User: The target is an ArsR family transcriptional regulator from Bacteria, and the binder is a nanobody. Both chains are numbered sequentially as shown, not by an antibody scheme.
Target sequence: MELDKLYKCLCDLQRLRILNLLKHGPLCVCHLQEILDETQVKTSKQLQYMKKLGFVSASREGIWMVYSLPAPSHPLLLANLSCLLDNTEEYPCFAEDLKKRSAILQRFADNRAECPQVVYQSSG
Starting nanobody, the first baseline: QVQLVESGGGLVQAGGSLRLSCAASGFTDSIDEMGWYRQAPGKEREFVAAIIWVSGYTYYADSVKGRFTISRDNAKNTVYLQMNSLKPEDTAVYYCAVIVLLRGSPIPYRLYWGQGTQVTVSS

Computed backbone of the complex, before any changes:
Amino acid sequence: MELDKLYKCLCDLQRLRILNLLKHGPLCVCHLQEILDETQVKTSKQLQYMKKLGFVSASREGIWMVYSLPAPSHPLLLANLSCLLDNTEEYPCFAEDLKKRSAILQRFADNRAECPQVVYQSSG
Amino acid sequence: QVQLVESGGGLVQAGGSLRLSCAASGFTDSIDEMGWYRQAPGKEREFVAAIIWVSGYTYYADSVKGRFTISRDNAKNTVYLQMNSLKPEDTAVYYCAVIVLLRGSPIPYRLYWGQGTQVTVSS
């Protein structure tokens, strides 16, 4: 693993939020977009960049693109992510993201296809 | 043959404690999250506590925070709910819930419920 690529990846708040979420389990791209409250294009660009660097993995599950941390993840990546929940008073977004994650997954599992795959559309 | 087996419910005096357990078996896919919900007579089912399986991160409803503790045994796919300082308003049927990530499905997540265990807190 290239150390400078790791810290370049970590030096962005939205990428830290993505990594924190994926440390806690795989997510579809539409769930990530909803949690982050970002545009589909911006979310997809971040994920493609992080995938190119080797810090996230993607797989196709039916019509869904599912992102996860690579297996195995490098111990240094995991160590850098372990502190994100240590100061929720000053940096509440990480814990708030996990609450949104759980609510979205429960709603999606109950209601099916509530989150359409708009991200599949190519930007051509 | 996914199976959730709950135990530990019962009758207890206010101020007392109970420990619920829920063992999950028969899954061929990964557990994403396990937790507890409750439903009092005439009320909607409400969230109590959950643990995210990969990380061990726990979270709670405001009404039980500080009194209830969720924990797990990874090797047994079992979640526990330690309920302290019980109040009559905690009286409900408590349901175990598990979210599973399915492989190869057009819907990658599925929610399973247990049959419930009765908790009754008398004043």
The structures and the effects of every swap here are computed by a structure prediction model, not measured. Take a variant with three swaps in CDR3: Leu101 to Phe, Ser105 to Glu and Arg110 to Tyr. What happens?

Advisor: In the baseline, Leu101 packs against the target's Pro26. Ser105 only grazes target Glu61 and Gly62, and Arg110 just reaches target Ala109. The predicted effect is negative, so the baseline stays. The variant's modelled pose is too uncertain to show new contacts. One possible reason is size, since Phe and Tyr put two bulky rings into the loop, but the three swaps can't be separated.

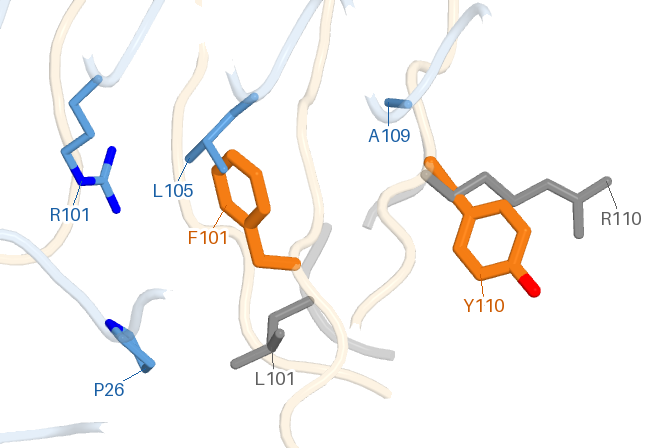
Leu101 to Phe and Arg110 to Tyr near target Pro26, Arg101, Leu105 and Ala109, with old side chains gray, new ones orange and target residues blue. Dashes in these pictures mark polar contacts in a single prediction; the text counts only contacts that most of the models share.

User: Next, Asp32 to Glu in CDR1 with Ile99 to Phe in CDR3?

Advisor: Asp32 forms a salt bridge with the target's Arg101, while Ile99 packs on target Leu105 and Gln106. Predicted affinity falls, and neither swap is kept. No new contacts can be read reliably. Glu keeps the negative charge on a longer side chain, and Phe is larger than Ile, so a poorer fit at either place could be responsible.

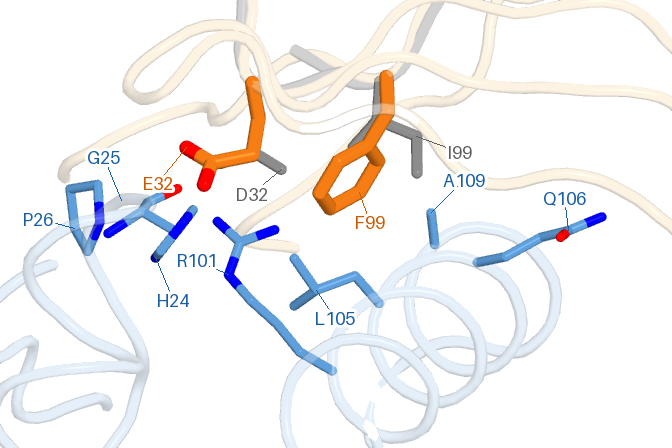
Asp32 to Glu and Ile99 to Phe, with target Arg101, Leu105 and Gln106 among the residues drawn.

User: What about Ile52 to Ser in CDR2, plus Leu101 to Tyr and Gly104 to Asn in CDR3?

Advisor: Ile52 packs on target His24 and Leu101 on target Pro26. Gly104 uses its backbone to hydrogen-bond with target Glu61. This variant is predicted to destabilize the complex, and the baseline is unchanged. Its pose is not clear enough to trace contacts. Ser offers far less greasy surface than Ile, which may cost packing at His24, though the other two swaps could also contribute.

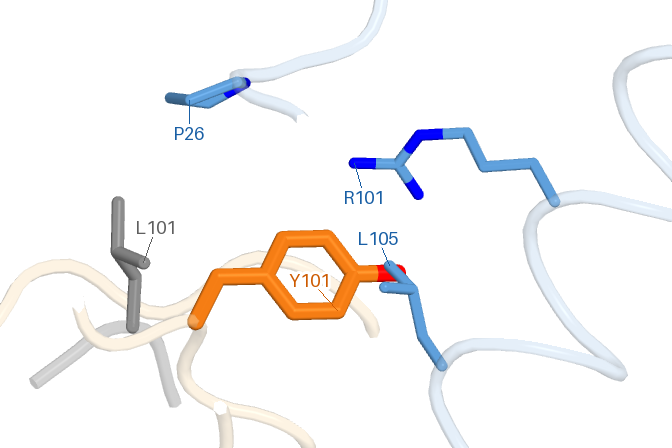
Leu101 to Tyr near target Pro26, Arg101 and Leu105.

User: Then Tyr57 to Asn in CDR2, with Ile99 to Val and Leu111 to Phe in CDR3?

Advisor: Tyr57 packs on target Leu85 and Leu98, and Ile99 on target Leu105 and Gln106. Leu111 sits at the edge of contact with target Gln106, Ala109 and Asp110. Computed binding goes down, so all three are dropped. The model gives no dependable view of the new contacts. Asn lacks the aromatic ring that Tyr57 sets against two leucines, a plausible loss, but the variant doesn't isolate it.

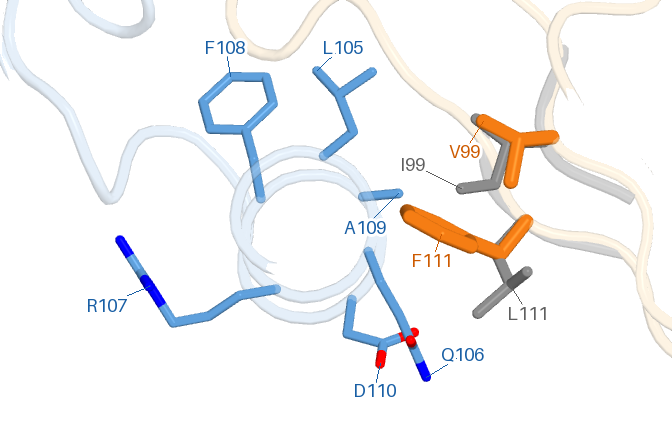
Ile99 to Val and Leu111 to Phe, with target Leu105, Gln106, Ala109 and Asp110 among the residues drawn.

User: Try Tyr57 to Glu with Pro106 to Leu in CDR3.

Advisor: Tyr57 has the same two target leucines as partners, and Pro106 makes a backbone hydrogen bond to target Trp64. The predicted effect is negative again, and the baseline holds. The new contacts remain unresolved. Glu would put a negative charge beside hydrophobic leucines, which probably suits them poorly; the share due to Pro106 to Leu is unknown.

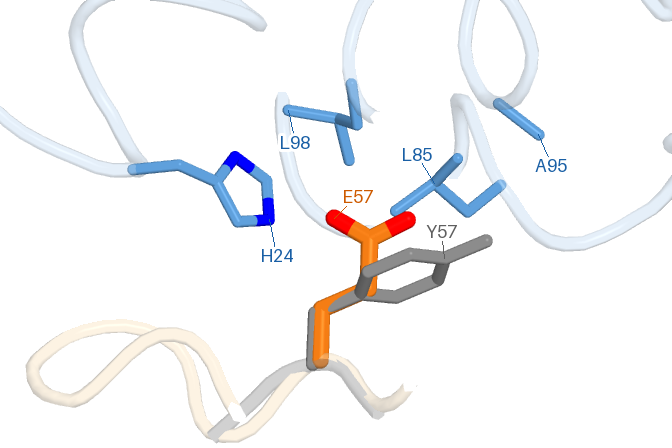
Tyr57 to Glu near target His24, Leu85, Ala95 and Leu98.

User: Now Ile52 to Leu, again with Gly104 to Asn?

Advisor: Ile52 packs on target His24, and Gly104 has its backbone hydrogen bond to target Glu61. This pair is predicted to stabilize the complex, and both swaps enter the baseline. Leu52 still packs on His24 and now reaches target Leu98 too, while Asn104 keeps the same backbone bond. Nearby, Val54 now packs on target Gly25 and Leu111 on target Gln106, though Pro106 loses its bond to Trp64. The added hydrophobic contact at Leu98 is a likely contributor, but the pair was tested together.

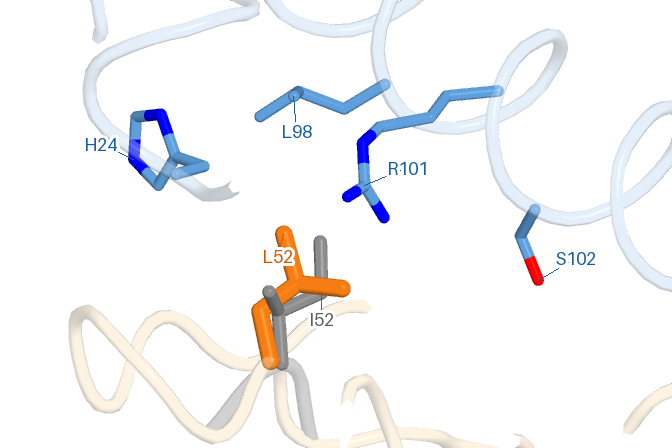
Ile52 to Leu near target His24, Leu98, Arg101 and Ser102.

User: On that baseline, Tyr109 to Asn and Leu111 to Ala, both in CDR3?

Advisor: The side chain of Tyr109 hydrogen-bonds to the backbone of target Pro26 and packs on target His31 and Leu105. Leu111 packs on target Gln106. Predicted affinity falls sharply, and both swaps are rejected. No trustworthy pose shows what replaces the old contacts. Both new side chains are smaller, so lost packing is a reasonable explanation for the pair.

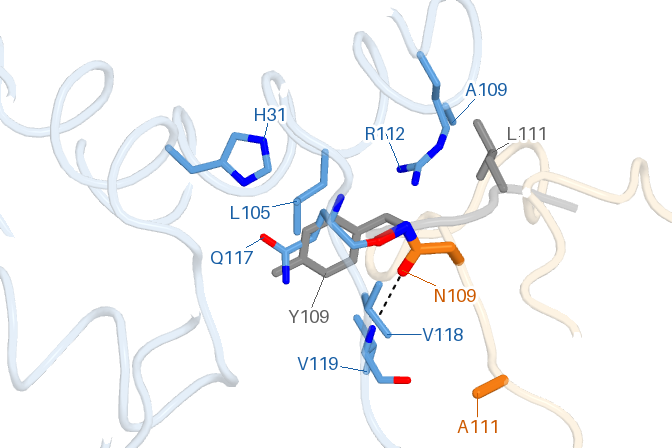
Tyr109 to Asn and Leu111 to Ala, with target His31, Leu105 and Ala109 among the residues drawn.

User: And three in CDR2: Val54 to Ile, Gly56 to Ser and Tyr59 to Phe?

Advisor: Val54 packs on target Gly25, and Gly56 has no steady target contact. Tyr59 packs on target Ser102 and hydrogen-bonds to it. Computed binding goes up, and all three swaps join the baseline. Ile54 now packs on target Lys23 and His24. Phe59 gives up the hydrogen bond but packs on target Leu98, Lys99 and Ser102; Ser56 still touches nothing steadily. The broader packing by Ile54 and Phe59 may outweigh the lost bond, with credit undivided.

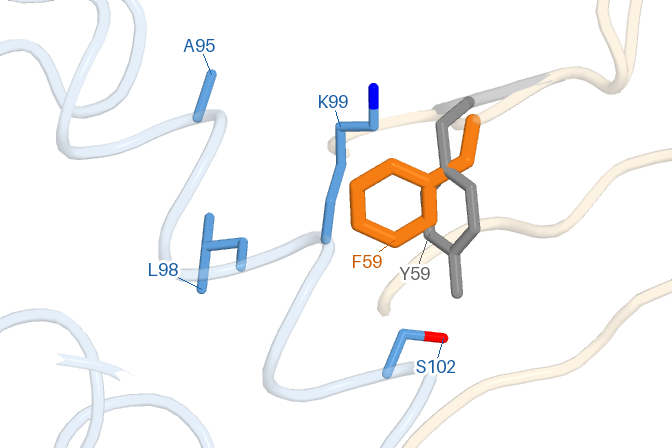
Tyr59 to Phe near target Ala95, Leu98, Lys99 and Ser102.

User: With those in place, Ile54 to Phe and Tyr57 to Asp?

Advisor: Ile54 packs on target Lys23 and His24; Tyr57 packs on target Ala95 and Leu98. The variant is predicted to destabilize the complex strongly, leaving the baseline as it was. Its contacts can't be assigned with confidence. Asp swaps an aromatic ring for a charge next to hydrophobic side chains, a likely problem, though the bulkier Phe54 may also matter.

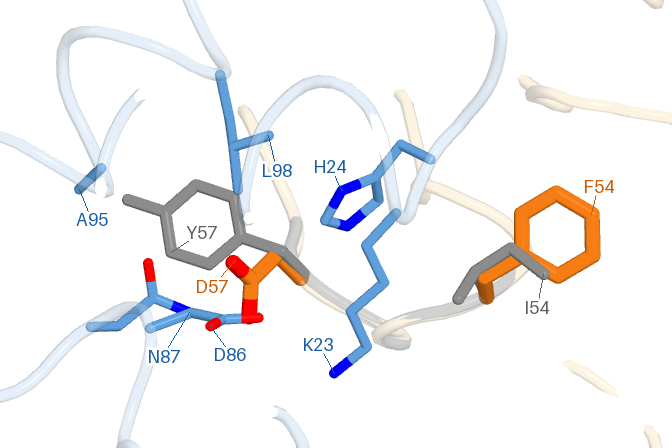
Ile54 to Phe and Tyr57 to Asp, with target Lys23, His24, Ala95 and Leu98 among the residues drawn.

User: Does Ser55 to Asn with Tyr57 to Asn fare differently? Both are in CDR2.

Advisor: Ser55 hydrogen-bonds to target His24 and packs on it, beside Tyr57's contacts with target Ala95 and Leu98. There is a large predicted decrease in affinity, and neither Asn is carried forward. The model does not settle on a clear pose. Losing the ring at 57 is one candidate cause; the larger side chain at 55 is another.

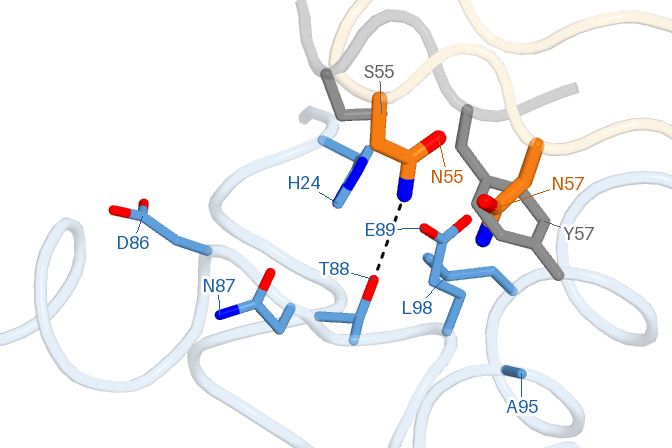
Ser55 to Asn and Tyr57 to Asn, with target His24, Ala95 and Leu98 among the residues drawn.

User: Back in CDR3, Ile99 to Gly and Tyr109 to Ser?

Advisor: Ile99 packs on target Leu105. Tyr109 packs on target Pro26 and Leu105, and its side chain hydrogen-bonds to Pro26's backbone. Computed binding goes down by a wide margin, so the baseline stands. New contacts can't be read. Gly has no side chain and Ser only a small one, so the variant probably leaves Leu105 poorly covered.

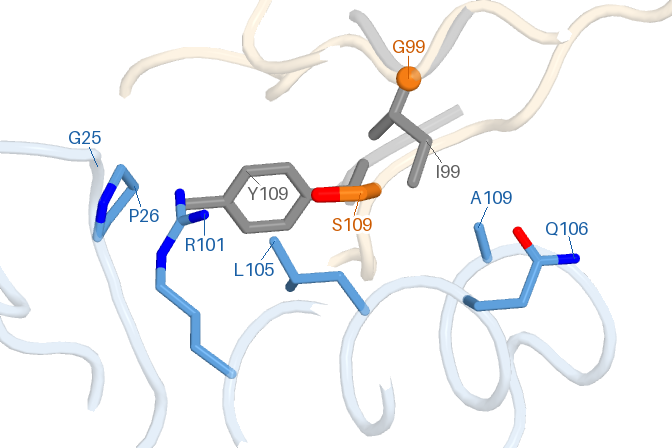
Ile99 to Gly and Tyr109 to Ser, with target Pro26, Leu105 and Gln106 among the residues drawn.

User: Phe59 to Ser, together with Pro106 to Tyr?

Advisor: Phe59 packs on target Leu98, Lys99 and Ser102, whereas Pro106 merely brushes target Glu61. The predicted effect is strongly negative, and both swaps are discarded. The nanobody takes a different pose, in which Ser59 has only marginal contact with target Ala71 and Tyr106 has no steady partner. Replacing a large aromatic with small, polar Ser may weaken the hold there, but Tyr106 could have helped displace the pose.

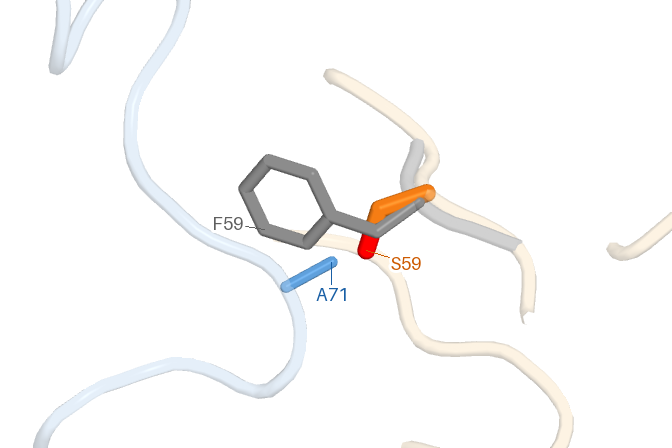
Phe59 to Ser, with target Ala71 drawn.

User: How about Tyr57 to Lys, Ile99 to Lys and Leu111 to Asn?

Advisor: Tyr57 packs on target Ala95 and Leu98, and Ile99 on target Leu105. Leu111 lies at the margin of target Gln106, Ala109 and Asp110. Predicted affinity decreases greatly, so the baseline doesn't move. The modelled pose is too unsure for a contact comparison. All three swaps replace hydrophobic or aromatic surface with charged or polar groups, a probable mismatch with target leucines.

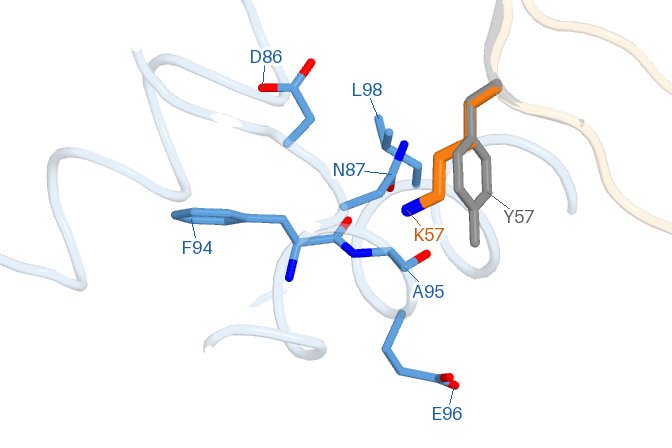
Tyr57 to Lys, with target Ala95, Glu96 and Leu98 among the residues drawn.

User: A milder pair, then: Ile99 to Thr and Leu111 to Ser?

Advisor: The starting contacts are the same: Ile99 against target Leu105, and Leu111 only lightly against Gln106, Ala109 and Asp110. Even so, the pair is predicted to destabilize the complex markedly and is not adopted. The pose shifts. Thr99 makes only slight contact with target Gln106, while Ser111 gains a hydrogen bond to that residue. That bond apparently doesn't make up for the lost hydrophobic packing on Leu105.

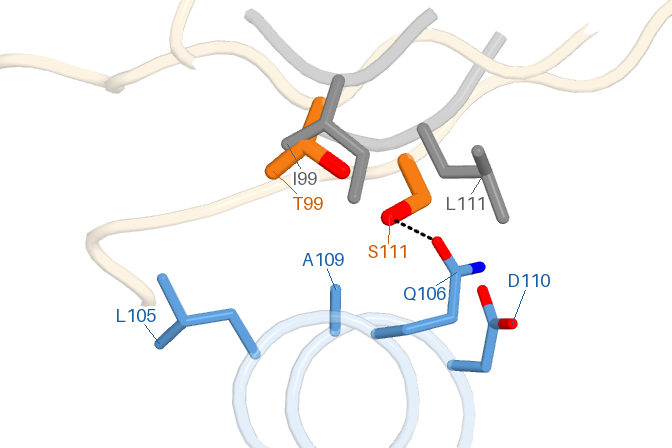
Ile99 to Thr and Leu111 to Ser near target Leu105, Gln106, Ala109 and Asp110.

User: And a hydrophobic pair in CDR3, Ile107 to Leu with Tyr109 to Ile?

Advisor: Ile107 has slight contact with target Phe108. Tyr109 packs on target Pro26 and Leu105 and hydrogen-bonds to Pro26's backbone. Predicted affinity falls, and the baseline keeps its Ile and Tyr. In a shifted pose, Leu107 packs on Phe108, and Ile109 packs on target Leu105, Phe108 and Ala109. Ile's side chain can't hydrogen-bond, so the lost link to Pro26 may explain the drop despite the added packing.

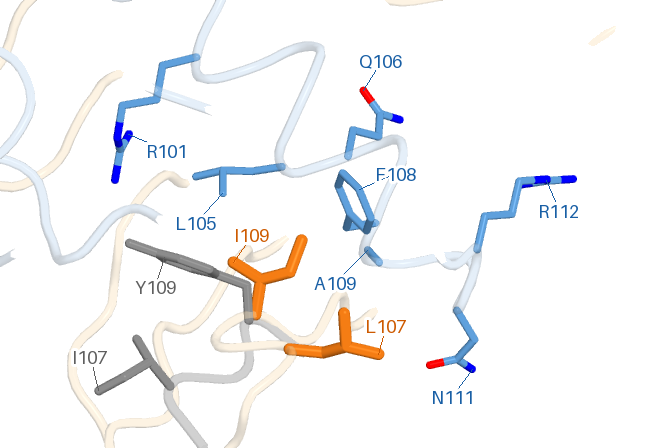
Ile107 to Leu and Tyr109 to Ile, with target Leu105, Phe108 and Ala109 among the residues drawn.

User: Next, Asp32 to Asn in CDR1 with Ser105 to Glu in CDR3?

Advisor: Asp32 holds its salt bridge to target Arg101, and Ser105 barely meets target Glu61. The predicted effect is positive, and both swaps become part of the baseline. The pose shifts: Asn32 hydrogen-bonds to Arg101 and, through its side chain, to the backbone of target His24. Neighbouring Glu33 takes over the salt bridge with Arg101, and Tyr109 also packs on target Gly25. Glu105 has no steady contact. Keeping a charge pair at Arg101 while adding hydrogen bonds may account for the gain, although Glu105's part is unclear.

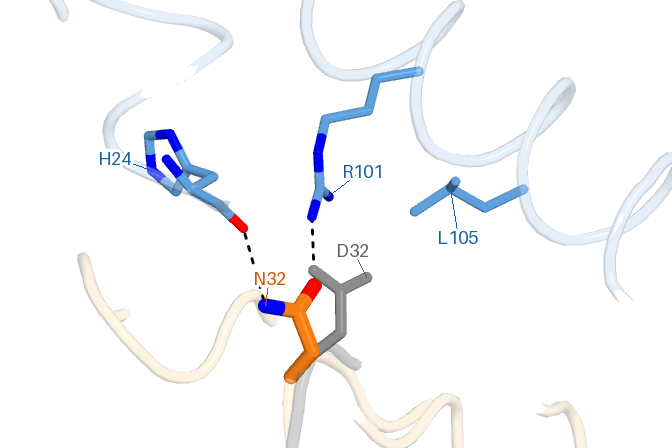
Asp32 to Asn near target His24, Arg101 and Leu105.

User: On the updated baseline, Tyr57 to Asn with Pro106 to Val?

Advisor: Tyr57 now packs on target Leu85 and Ala95, and Pro106 lightly touches target Glu61. Computed binding goes down steeply, so neither swap stays. Asn57 retains only a faint contact with target Leu98. Val106 does pack on Glu61, and Phe59 trades target Ser102 for Leu98. The ring lost at 57 is the likelier weakness, since Val106 gains contact.

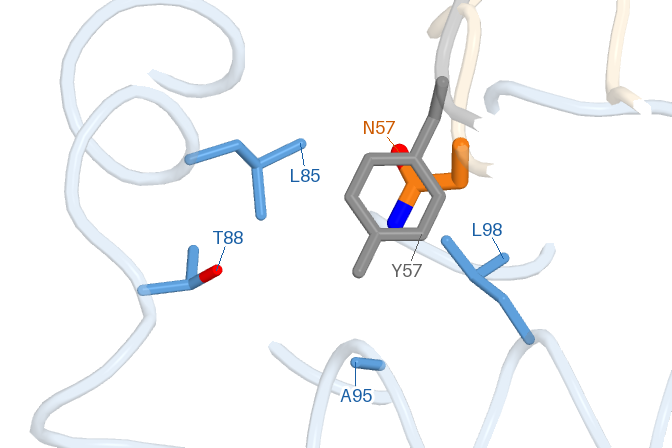
Tyr57 to Asn near target Leu85, Thr88, Ala95 and Leu98.

User: And Ser55 to Thr with Leu101 to Glu?

Advisor: Ser55 hydrogen-bonds to target His24 and packs on it; Leu101 packs on target Pro26. The pair is predicted to destabilize the complex severely, and the baseline remains. The nanobody adopts a different pose, with Thr55 scarcely meeting His24 and Glu101 finding no steady partner. Charged Glu is a poor substitute for Leu's hydrophobic packing, but Thr55 may share the blame.

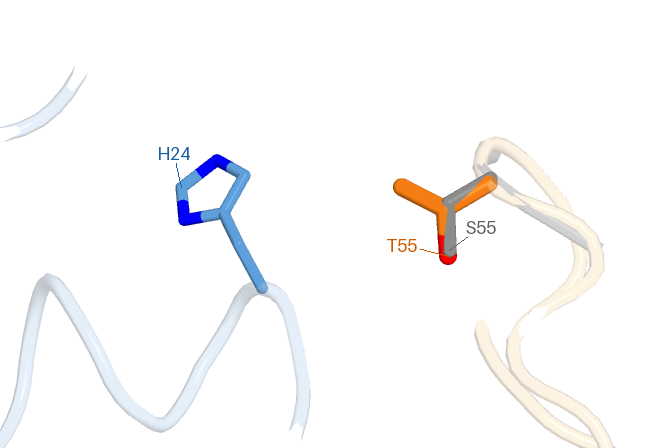
Ser55 to Thr, with target His24 drawn.

User: Which design is best overall, and what does it carry?

Advisor: The best is the baseline with Asp32 to Asn, Ile52 to Leu, Val54 to Ile, Gly56 to Ser, Tyr59 to Phe, Gly104 to Asn and Ser105 to Glu. Its predicted affinity is far higher than the starting design's, and its modelled interface is moderately confident.
Final nanobody: QVQLVESGGGLVQAGGSLRLSCAASGFTDSINEMGWYRQAPGKEREFVAAILWISSYTFYADSVKGRFTISRDNAKNTVYLQMNSLKPEDTAVYYCAVIVLLRNEPIPYRLYWGQGTQVTVSS

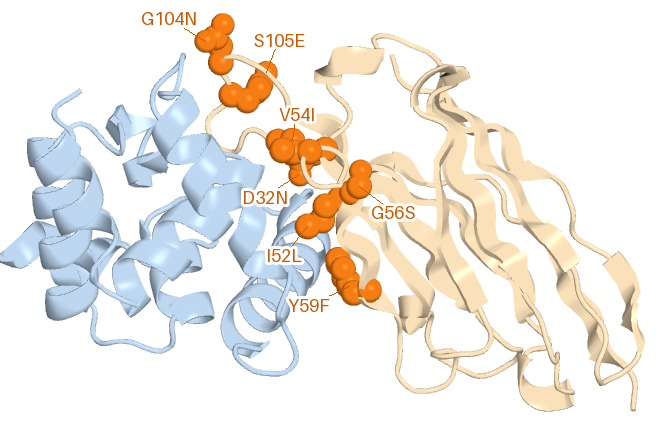
The whole final complex, target pale blue and nanobody pale orange, with the side chains that differ from the start as orange spheres.

User: So what does this target want from a binder?

Advisor: The predictions favor a mostly hydrophobic surface with a few well-placed polar contacts. In CDR2, Leu52 and Ile54 suit the area around target His24, Leu98 and Lys23. An aromatic belongs at 57, against target Leu85 and Ala95: Asn, Asp, Glu and Lys all appear in losing variants, though always with other swaps. Phe works at 59, while Ser55 is best left alone, as Asn and Thr both accompany large losses.

In CDR3, Ile99 faces target Leu105, and no replacement tried there, larger, smaller or polar, comes out ahead. Leu101 against target Pro26 looks similar, with Phe, Tyr and Glu all in losing variants. Tyr109 both packs and hydrogen-bonds, and Asn, Ser and Ile each fail to replace it. Leu111 also seems worth keeping.

In CDR1, target Arg101 favors a negative partner, which Glu33 supplies in the final model, with Asn32 adding hydrogen bonds. The main things to avoid are charged or small polar side chains facing the target's leucines, and extra bulk where the fit is already close. Because every variant combined swaps, these are patterns to test one position at a time, not settled rules.